# Mutating a minibinder against a Bacteroidota NUMOD4 domain-containing protein

The target is a NUMOD4 domain-containing protein from Bacteroidota, possibly just one domain of it.

Target sequence: MENIHQKLTGEIWKPMIIKDMPDNKDYDISNYGRVKSFKTNKEAGAIINGSILKGYKILNLKDSNGRSTKYVHKLVAENFIPKENDLQIYVIHLDFDKSNNHVENLKWVTRTTMFAHQKINPNYKRGTINYSKLTETEVIRLKLKLKRGKFKLYKLAKEFGITHTQLNRIRSGENWGHVKID

Starting minibinder: MKEKVEYVKTPDGIHFIVTAYGSDLAEAEYEYDGELYTFSLPLDGEVENIEEVIKELVAFIKFMFQ

In silico complex, binder last:
């Protein structure tokens, strides 16, 4: 079955301009961030969904250097949104929803504005590390793994639910120094 | 997509863990004042290597906490 082309209110399609492939005519892009490929069906095209990388919608497109990952929000901005100046090199999601690639949710911004926008992101994770959650048994297990030396320290910290700083304090004996292994 | 994970220590004392997903996205885990911050920067292919990723994350950490 061919893709069923749902009509979206106010959707506008145009030939997609890809910065490093300006002569490529294989794709259309919409102001909703949908992308159509004409590689297989040259008349009707087919909407390609891509994949998600940490909330960002991405496409794996082939260029002269092989395949490259393209961010849908960047593609929409490059095709639909003029820059005010050359310092605006980042594209932000105004509502912080990385899956919402509608042109009205995207804006070219400077690096400083991008930093300020990210600082107020409500999805910004902040956690208080609970150092008291380790039991003596867990510390013994952790110290045995440290003695063996087979594991990268950041993986050990993640496994035991502690930070790198907390792990270093255990390694040095500053914390849990009374726990001995042999 | 192949991820790389590194521990970063800058000469001026900034310590964090970076996870890079090629040249497309980076996440950082940074401990400040007893709290763990996890954040990401959209790189969208504008950086070419892990050193540039680290540079941008260090700049963001300084912006956030200094």
């Amino acid at each position: 079955m061919e893709n069923i082309h749902q009509k979206l209110t106010g959707e506008i399609w145009k030939p997609m301009i890809i910065k490093d492939m300006p002569d490529n005519k294989d794709y259309d892009i919409s102001n909703y961030g949908r992308v159509k490929s004409f590689k297989t069906n040259k008349e009707a095209g087919a909407i390609i969904n891509g994949s998600i990388l940490k909330g960002y919608k991405i496409l794996n497109l082939k260029d002269s250097n092989g395949r490259s990952t393209k961010y849908v929000h960047k593609l929409v901005a490059e095709n639909f949104i003029p820059k005010e100046n050359d310092l605006q090199i980042y594209v932000i999601h105004l509502d912080f929803d990385k899956s919402n690639n509608h042109v009205e949710n995207l804006k070219w911004v400077t690096r400083t504005t991008m930093f300020a926008h990210q600082k107020i992101n409500p999805n910004y994770k902040r956690g208080t590390i609970n150092y008291s959650k380790l039991t003596e048994t867990e510390v013994i297990r952790l110290k045995l793994k440290l003695k063996r030396g087979k594991f990268k320290l950041y993986k050990l910290a993640k496994e035991f639910g502690i930070t790198h700083t907390q792990l270093n304090r255990i390694r040095s004996g500053e914390n849990w120094g009374h726990v001995k292994i042999d | 997509m192949k991820e790389k994970v590194e521990y970063v220590k800058t000469p001026d004392g900034i310590h964090f863990i970076v996870t890079a997903y090629g040249s497309d996205l980076a996440e950082a885990e940074y401990e400040y004042d007893g709290e763990l911050y996890t954040f990401s920067l959209p790189l969208d292919g504008e950086v070419e290597n892990i050193e540039e990723v680290i540079k941008e994350l260090v700049a963001f950490i300084k912006f956030m906490f200094q």

Nothing here comes from a binding experiment; every structure and every outcome is a prediction.

## p.Tyr7Lys

The p.Tyr7Lys mutant is predicted to bind about as strongly as the starting design, which remains the running best. The mutation trades an aromatic ring for a flexible, positive side chain in the binder's first strand. Neither version settles into a reliable pose, so there are no contacts to interpret.

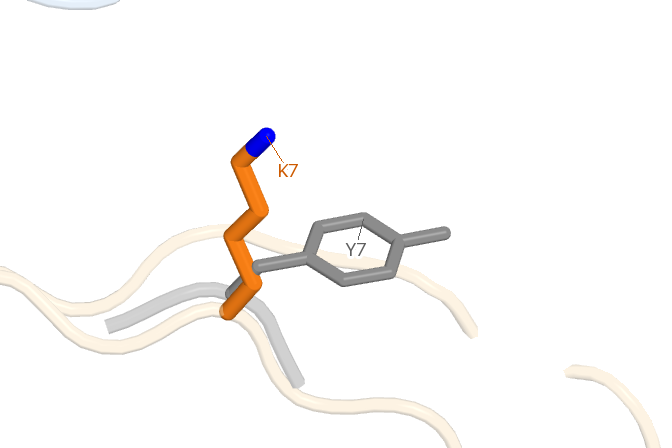
The p.Tyr7Lys site, with the old binder laid onto the new pose and no target residue near enough to draw; close-ups show old side chains in gray, new ones in orange and target residues in blue. Dashes in these pictures mark polar contacts in a single prediction; a bond that most other predictions lack is treated as absent in the text.

## p.His15Glu

Predicted affinity improves with p.His15Glu, in the second strand, and this mutant becomes the running best. With histidine there is no dependable pose. Glutamate rests against the target's Thr165 and forms a salt bridge with its Arg169. That pairing may help locate the binder, despite the like charge of target Glu174 nearby.

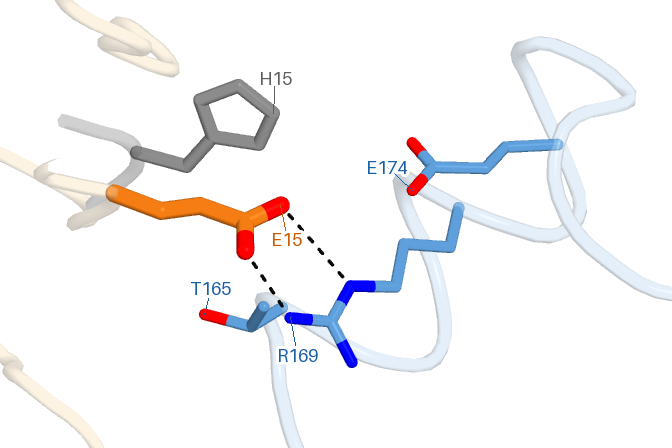
p.His15Glu beside target Thr165, Arg169 and Glu174.

## p.Glu31Met

For p.Glu31Met, modelled binding is lower. In the running best, this third-strand glutamate lies against target Ile129 and Thr163 and hydrogen-bonds to the threonine. Methionine has similar reach but is far less polar, and the pose becomes uncertain. It may simply be a poor fit for a partly polar spot.

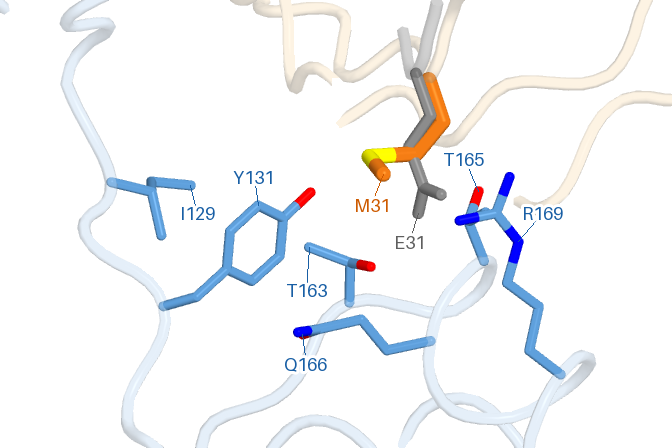
p.Glu31Met with nearby target residues, including Ile129, Tyr131 and Thr163.

## p.Glu56Gly

The prediction for p.Glu56Gly is a large setback. Glu56, in the binder's helix, hydrogen-bonds to target Tyr90 and both touches and pairs with target Arg111. With glycine, no convincing pose remains. Removing the side chain takes away those contacts, and glycine's flexibility may also weaken the helix.

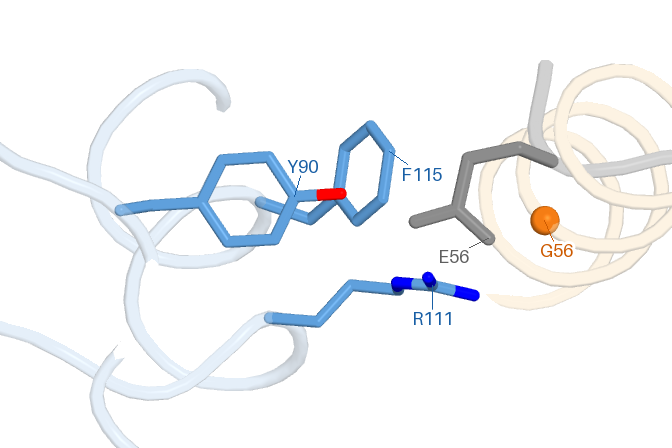
p.Glu56Gly with target Tyr90, Arg111 and Phe115.

## p.Glu15Leu

The p.Glu15Leu mutant is expected to bind far less strongly than the running best. Leucine cannot reproduce the glutamate's salt bridge to target Arg169, and the model no longer places the binder with confidence. Histidine also leaves the pose unresolved, which suggests that negative charge is what helps here.

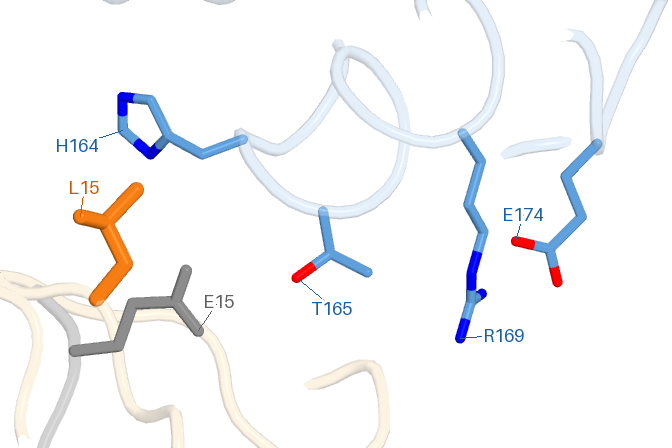
p.Glu15Leu with target His164, Thr165, Arg169 and Glu174.

## p.Glu27Arg

Computed affinity declines sharply with p.Glu27Arg. Glu27, in the third strand, sits against the target's Lys54 and forms a salt bridge with it. Arginine reverses the charge, plausibly turning attraction into repulsion, and the mutant has no trustworthy pose.

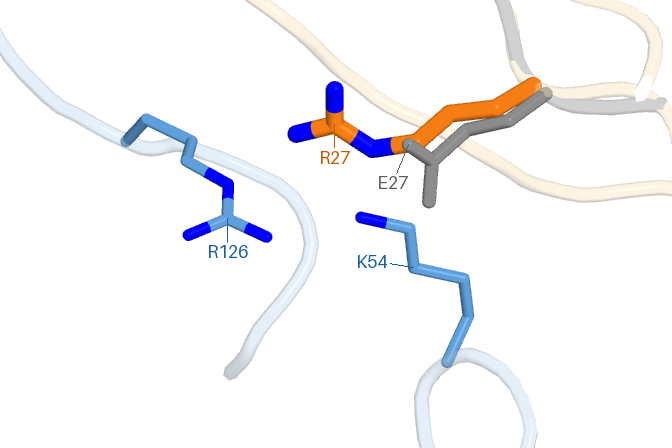
p.Glu27Arg with target Lys54 and Arg126.

## p.Tyr37Asp

For p.Tyr37Asp, predicted binding is lower. The binder's fourth-strand tyrosine leans on Tyr124 and Lys125 in a target loop, while the aspartate mutant cannot be placed reliably. An acid near a lysine might seem attractive, but aspartate offers much less packing surface and is generally a poor strand former. Either could account for the loss.

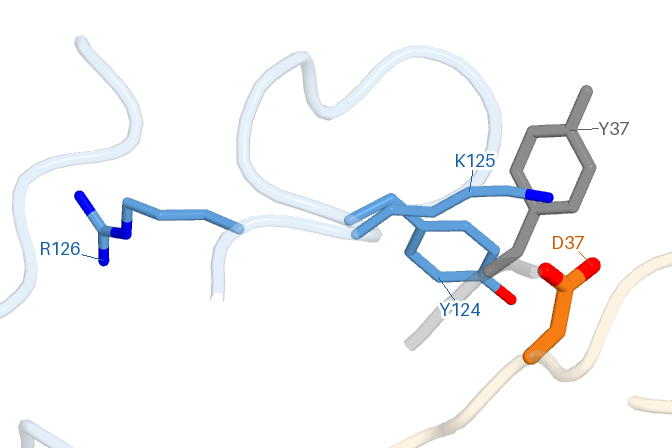
p.Tyr37Asp with target Tyr124, Lys125 and Arg126.

## p.Glu56Leu

In the model, p.Glu56Leu is a neutral change, so the running best keeps its glutamate. Leucine gives up the hydrogen bond to target Tyr90 and the salt bridge to Arg111, but still touches that arginine and reaches Phe115. Elsewhere, binder Leu36 loses contact with target Arg126. The salt bridge looks replaceable: unlike glycine, leucine supplies nonpolar packing and suits a helix.

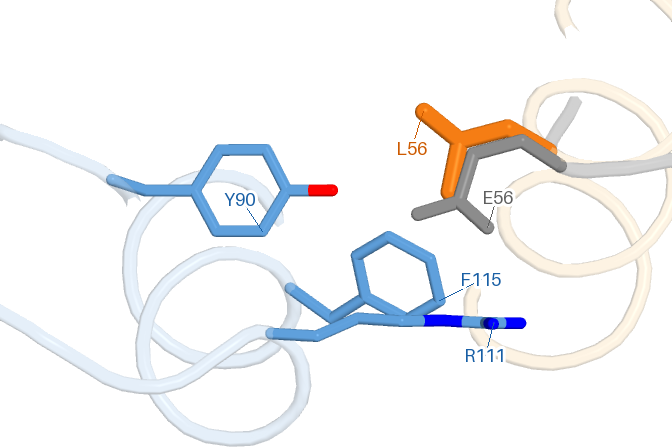
p.Glu56Leu with target Tyr90, Arg111 and Phe115.

## p.Glu31Asp

The p.Glu31Asp mutant is predicted to bind about as well as the running best and is not carried forward. The shorter acid makes no lasting target contact, giving up Ile129 and Thr163. Binder Met1 also leaves target Leu53, and the salt bridges from binder Lys9 to target Glu174 and binder Glu15 to target Arg169 disappear.

The contacts do not explain why so much loss is tolerated. Given the methionine result, an acid at position 31 may matter more than its particular contacts, and even the Arg169 bridge is not always required.

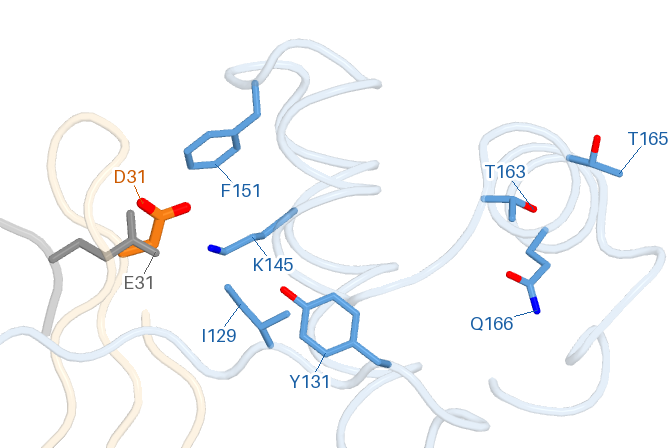
p.Glu31Asp with surrounding target residues, including Ile129, Tyr131 and Thr163.

## p.Ala59Leu

Predicted affinity shows no real departure from the running best with p.Ala59Leu, and alanine stays. This helix residue only grazes target Arg111 and Phe115, whereas leucine makes solid contact with Phe115. Meanwhile, binder Tyr21 loses target Leu53 and binder Leu36 loses target Arg126. The local gain may be cancelled by those losses.

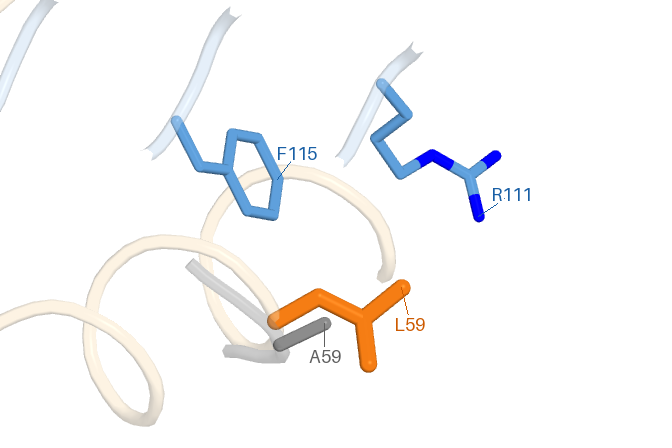
p.Ala59Leu with target Arg111 and Phe115.

## p.Ser40Asp

For p.Ser40Asp, modelled binding is higher, and this mutant becomes the running best. The serine, in a binder loop, just brushes target Lys54, Tyr56 and Lys98. Aspartate forms a salt bridge with Lys98 and a hydrogen bond involving the backbone with target Gln118. Next door, binder Leu41 and Pro42 settle onto target Met114.

Binder Asp24 now lies against target Tyr71, losing its backbone hydrogen bond there and its contact with Thr69, and binder Glu35 comes off target Lys125. The likely benefit is an acid placed among lysines, together with closer packing of the loop.

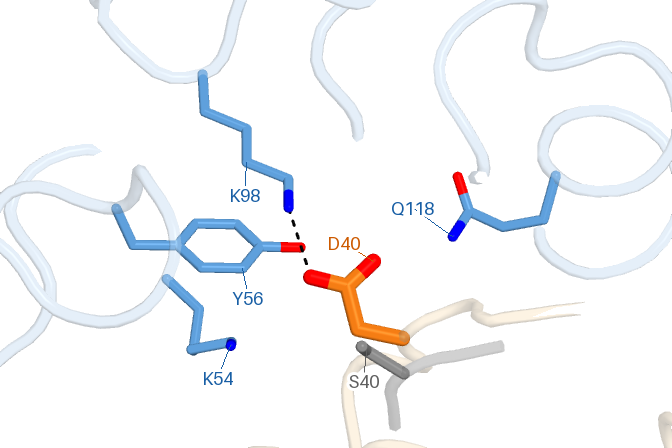
p.Ser40Asp with target Lys54, Tyr56, Lys98 and Gln118.

## p.Glu27Gln

The computed result for p.Glu27Gln is a major setback. Glutamine keeps nearly the same shape and still touches target Lys54, but cannot form the salt bridge. Binder Tyr21 gains a hydrogen bond to that lysine, and binder Asp24 recovers its earlier contacts with target Thr69 and Tyr71. However, binder Leu41 and Pro42 leave target Met114, and binder Asp44 leaves target Tyr90.

Since both neutralizing and reversing the charge fare badly, position 27 appears to need an acid.

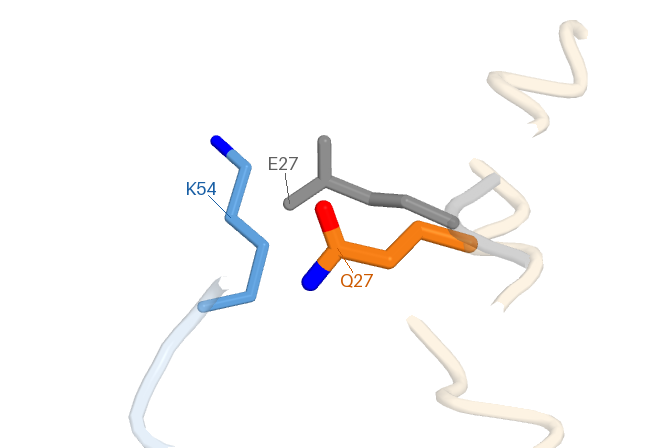
p.Glu27Gln beside target Lys54.

## p.Glu56Arg

The p.Glu56Arg mutant is expected to bind less strongly than the running best. The salt bridge to target Arg111 gives way to two positive charges close together. This helix position accepts glutamate or leucine, so the likely problem is repulsion rather than the missing bridge alone.

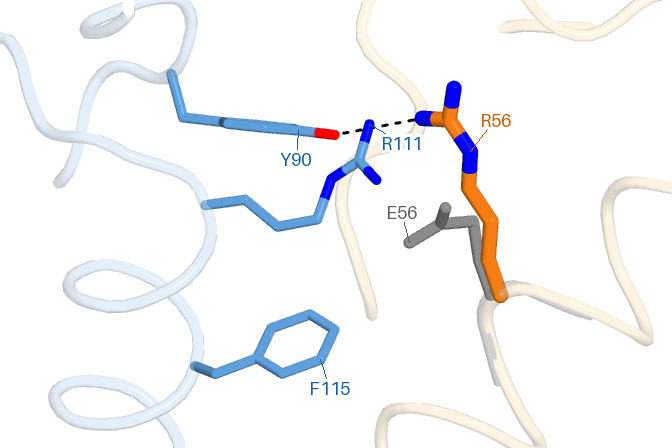
p.Glu56Arg with target Tyr90, Arg111 and Phe115.

## p.Phe63Leu

Predicted affinity is essentially unchanged by p.Phe63Leu, which is not kept. The phenylalanine, late in the binder's helix, rests on target Phe115, Ala116 and Lys119. Leucine holds no consistent contact, and the pose shifts. Binder Asp24 trades packing on target Tyr71 for a backbone hydrogen bond to it, and touches and hydrogen-bonds to target Thr69.

The salt bridge from binder Glu27 to target Lys54 goes, as does the backbone pairing of binder Leu36 with target Gly127. The contacts do not explain the even result, though the shifted pose may depend on different interactions.

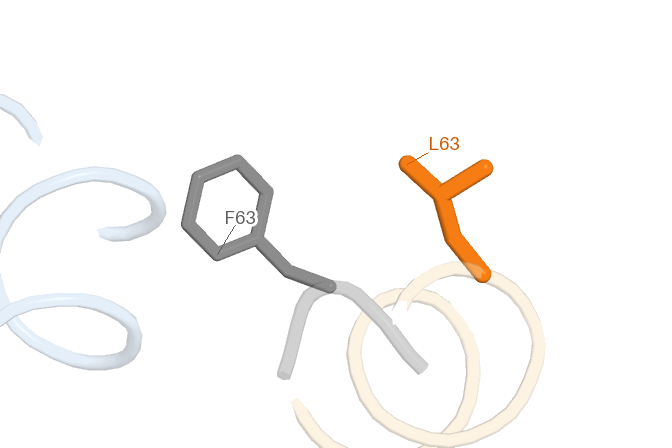
The p.Phe63Leu site, with the old binder laid onto the new pose and no target residue near enough to draw.

## p.Glu35Thr

For p.Glu35Thr, computed binding is much lower. Glu35, in the fourth strand, forms a salt bridge with target Arg126; threonine merely touches target Lys125. Binder Asp24 picks up contacts with target Thr69 and Tyr71, but binder Leu41 and Pro42 lose target Met114, and binder Asp44 loses target Tyr90. Threonine usually suits strands, so the missing charge beside this basic loop is the more likely cause.

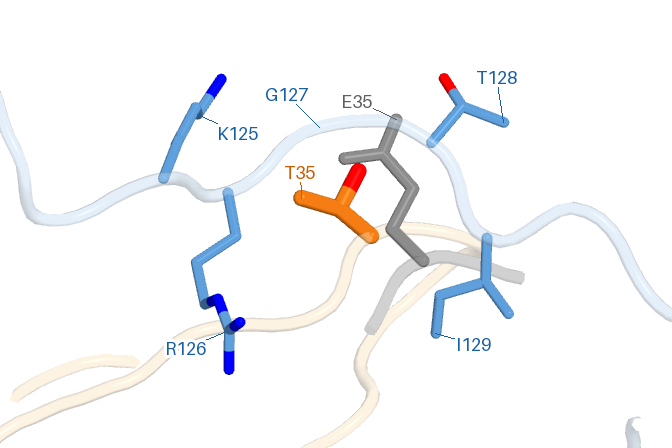
p.Glu35Thr with the target stretch from Lys125 to Ile129.

## p.Asp24Tyr

The prediction for p.Asp24Tyr is an improvement, making it the running best. The third-strand aspartate touches target Tyr71 and forms a salt bridge with target Lys74. Tyrosine instead lies against and hydrogen-bonds to target Thr69, with a backbone hydrogen bond to Tyr71. Binder Asp44 takes over the bridge to Lys74, and binder Asp40 now touches and hydrogen-bonds to target Tyr56.

Aspartate makes similar Thr69 and Tyr71 contacts in mutants that do not improve, so these alone are unlikely to explain the gain. The ring's larger surface and the new loop contacts may both contribute.

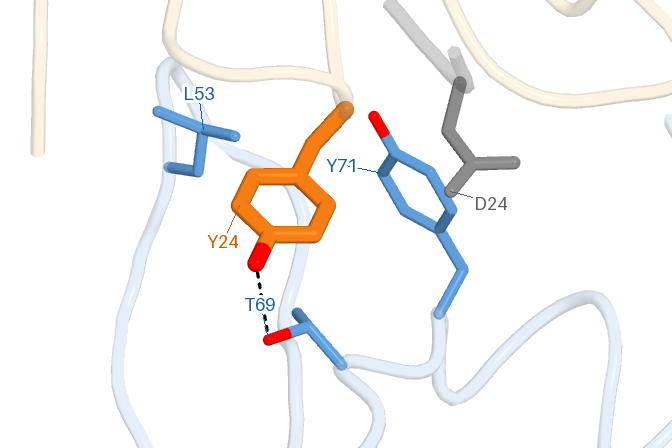
p.Asp24Tyr with target Leu53, Thr69 and Tyr71, the old binder laid onto the new pose.

## p.Glu35Lys

The p.Glu35Lys mutant is predicted to bind far less strongly than the running best. In the current pose, Glu35 lies against target Lys125 and forms a salt bridge with it, whereas lysine only skims target Gly127. The binder's loop suffers too: Asp40 loses a backbone hydrogen bond with target Tyr124, Leu41 leaves target Gln118, and Asp44 leaves target Ile89. Together with the threonine result, this points to a need for negative charge, whichever basic neighbor receives it.

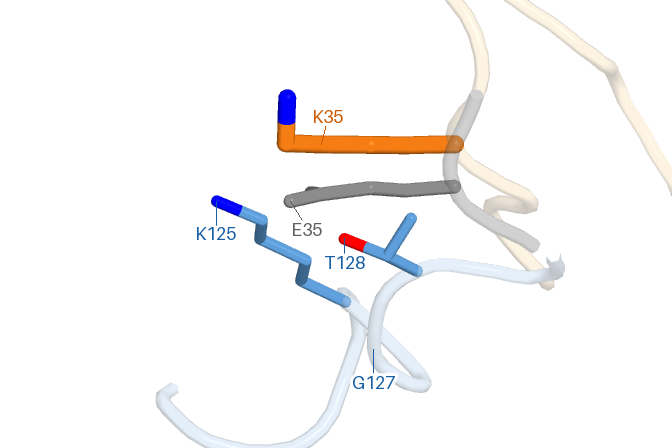
p.Glu35Lys with target Lys125, Gly127 and Thr128.

## The final design

The best design overall carries p.His15Glu, p.Ser40Asp and p.Asp24Tyr. It is predicted to bind far better than the start, with a confidently modelled interface.

Final sequence: MKEKVEYVKTPDGIEFIVTAYGSYLAEAEYEYDGELYTFDLPLDGEVENIEEVIKELVAFIKFMFQ

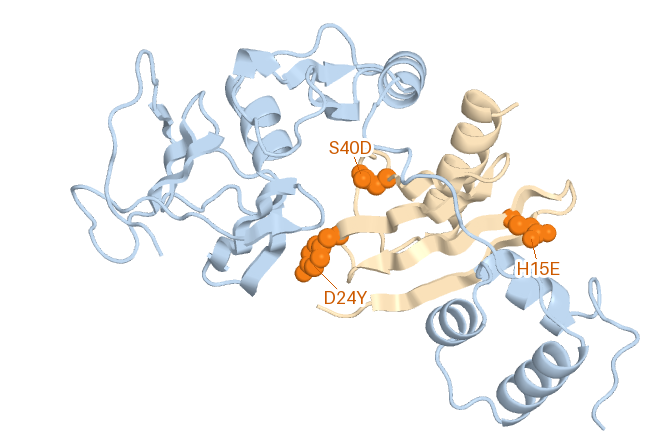
The whole final complex, with the target in pale blue, the binder in pale orange and side chains that differ from the start as orange spheres.

## What this target wants from a binder

Above all, the predictions favor acids facing the target's basic residues: binder Glu15 at Arg169, Glu27 at Lys54, Glu35 at Lys125 or Arg126, and Asp40 at Lys98. Binder Asp44 also pairs with target Lys74, though it is not tested by mutation. Position 31 accepts either acid. Acids are not favored everywhere, however, as tyrosine does better than aspartate at both 24 and 37.

Around those charges, the model pairs the backbone of binder Gly34, Leu36 and Thr38 with the target loop from Tyr124 to Ile129. Binder Leu41 and Pro42 cover target Met114 and Gln118, while binder Phe60 and Phe63 rest on target Phe115 and Lys119. The binder's helix allows some variation: position 56 takes glutamate or leucine, and leucine is neutral at 59 and 63, although at 63 the pose shifts.

The predictions argue against positive charge at binder positions 27, 35 and 56, glycine at 56, and the uncharged replacements tried at 15, 27, 31 and 35. Even a near match in shape, such as glutamine for Glu27, can carry a large predicted cost when the charge is missing.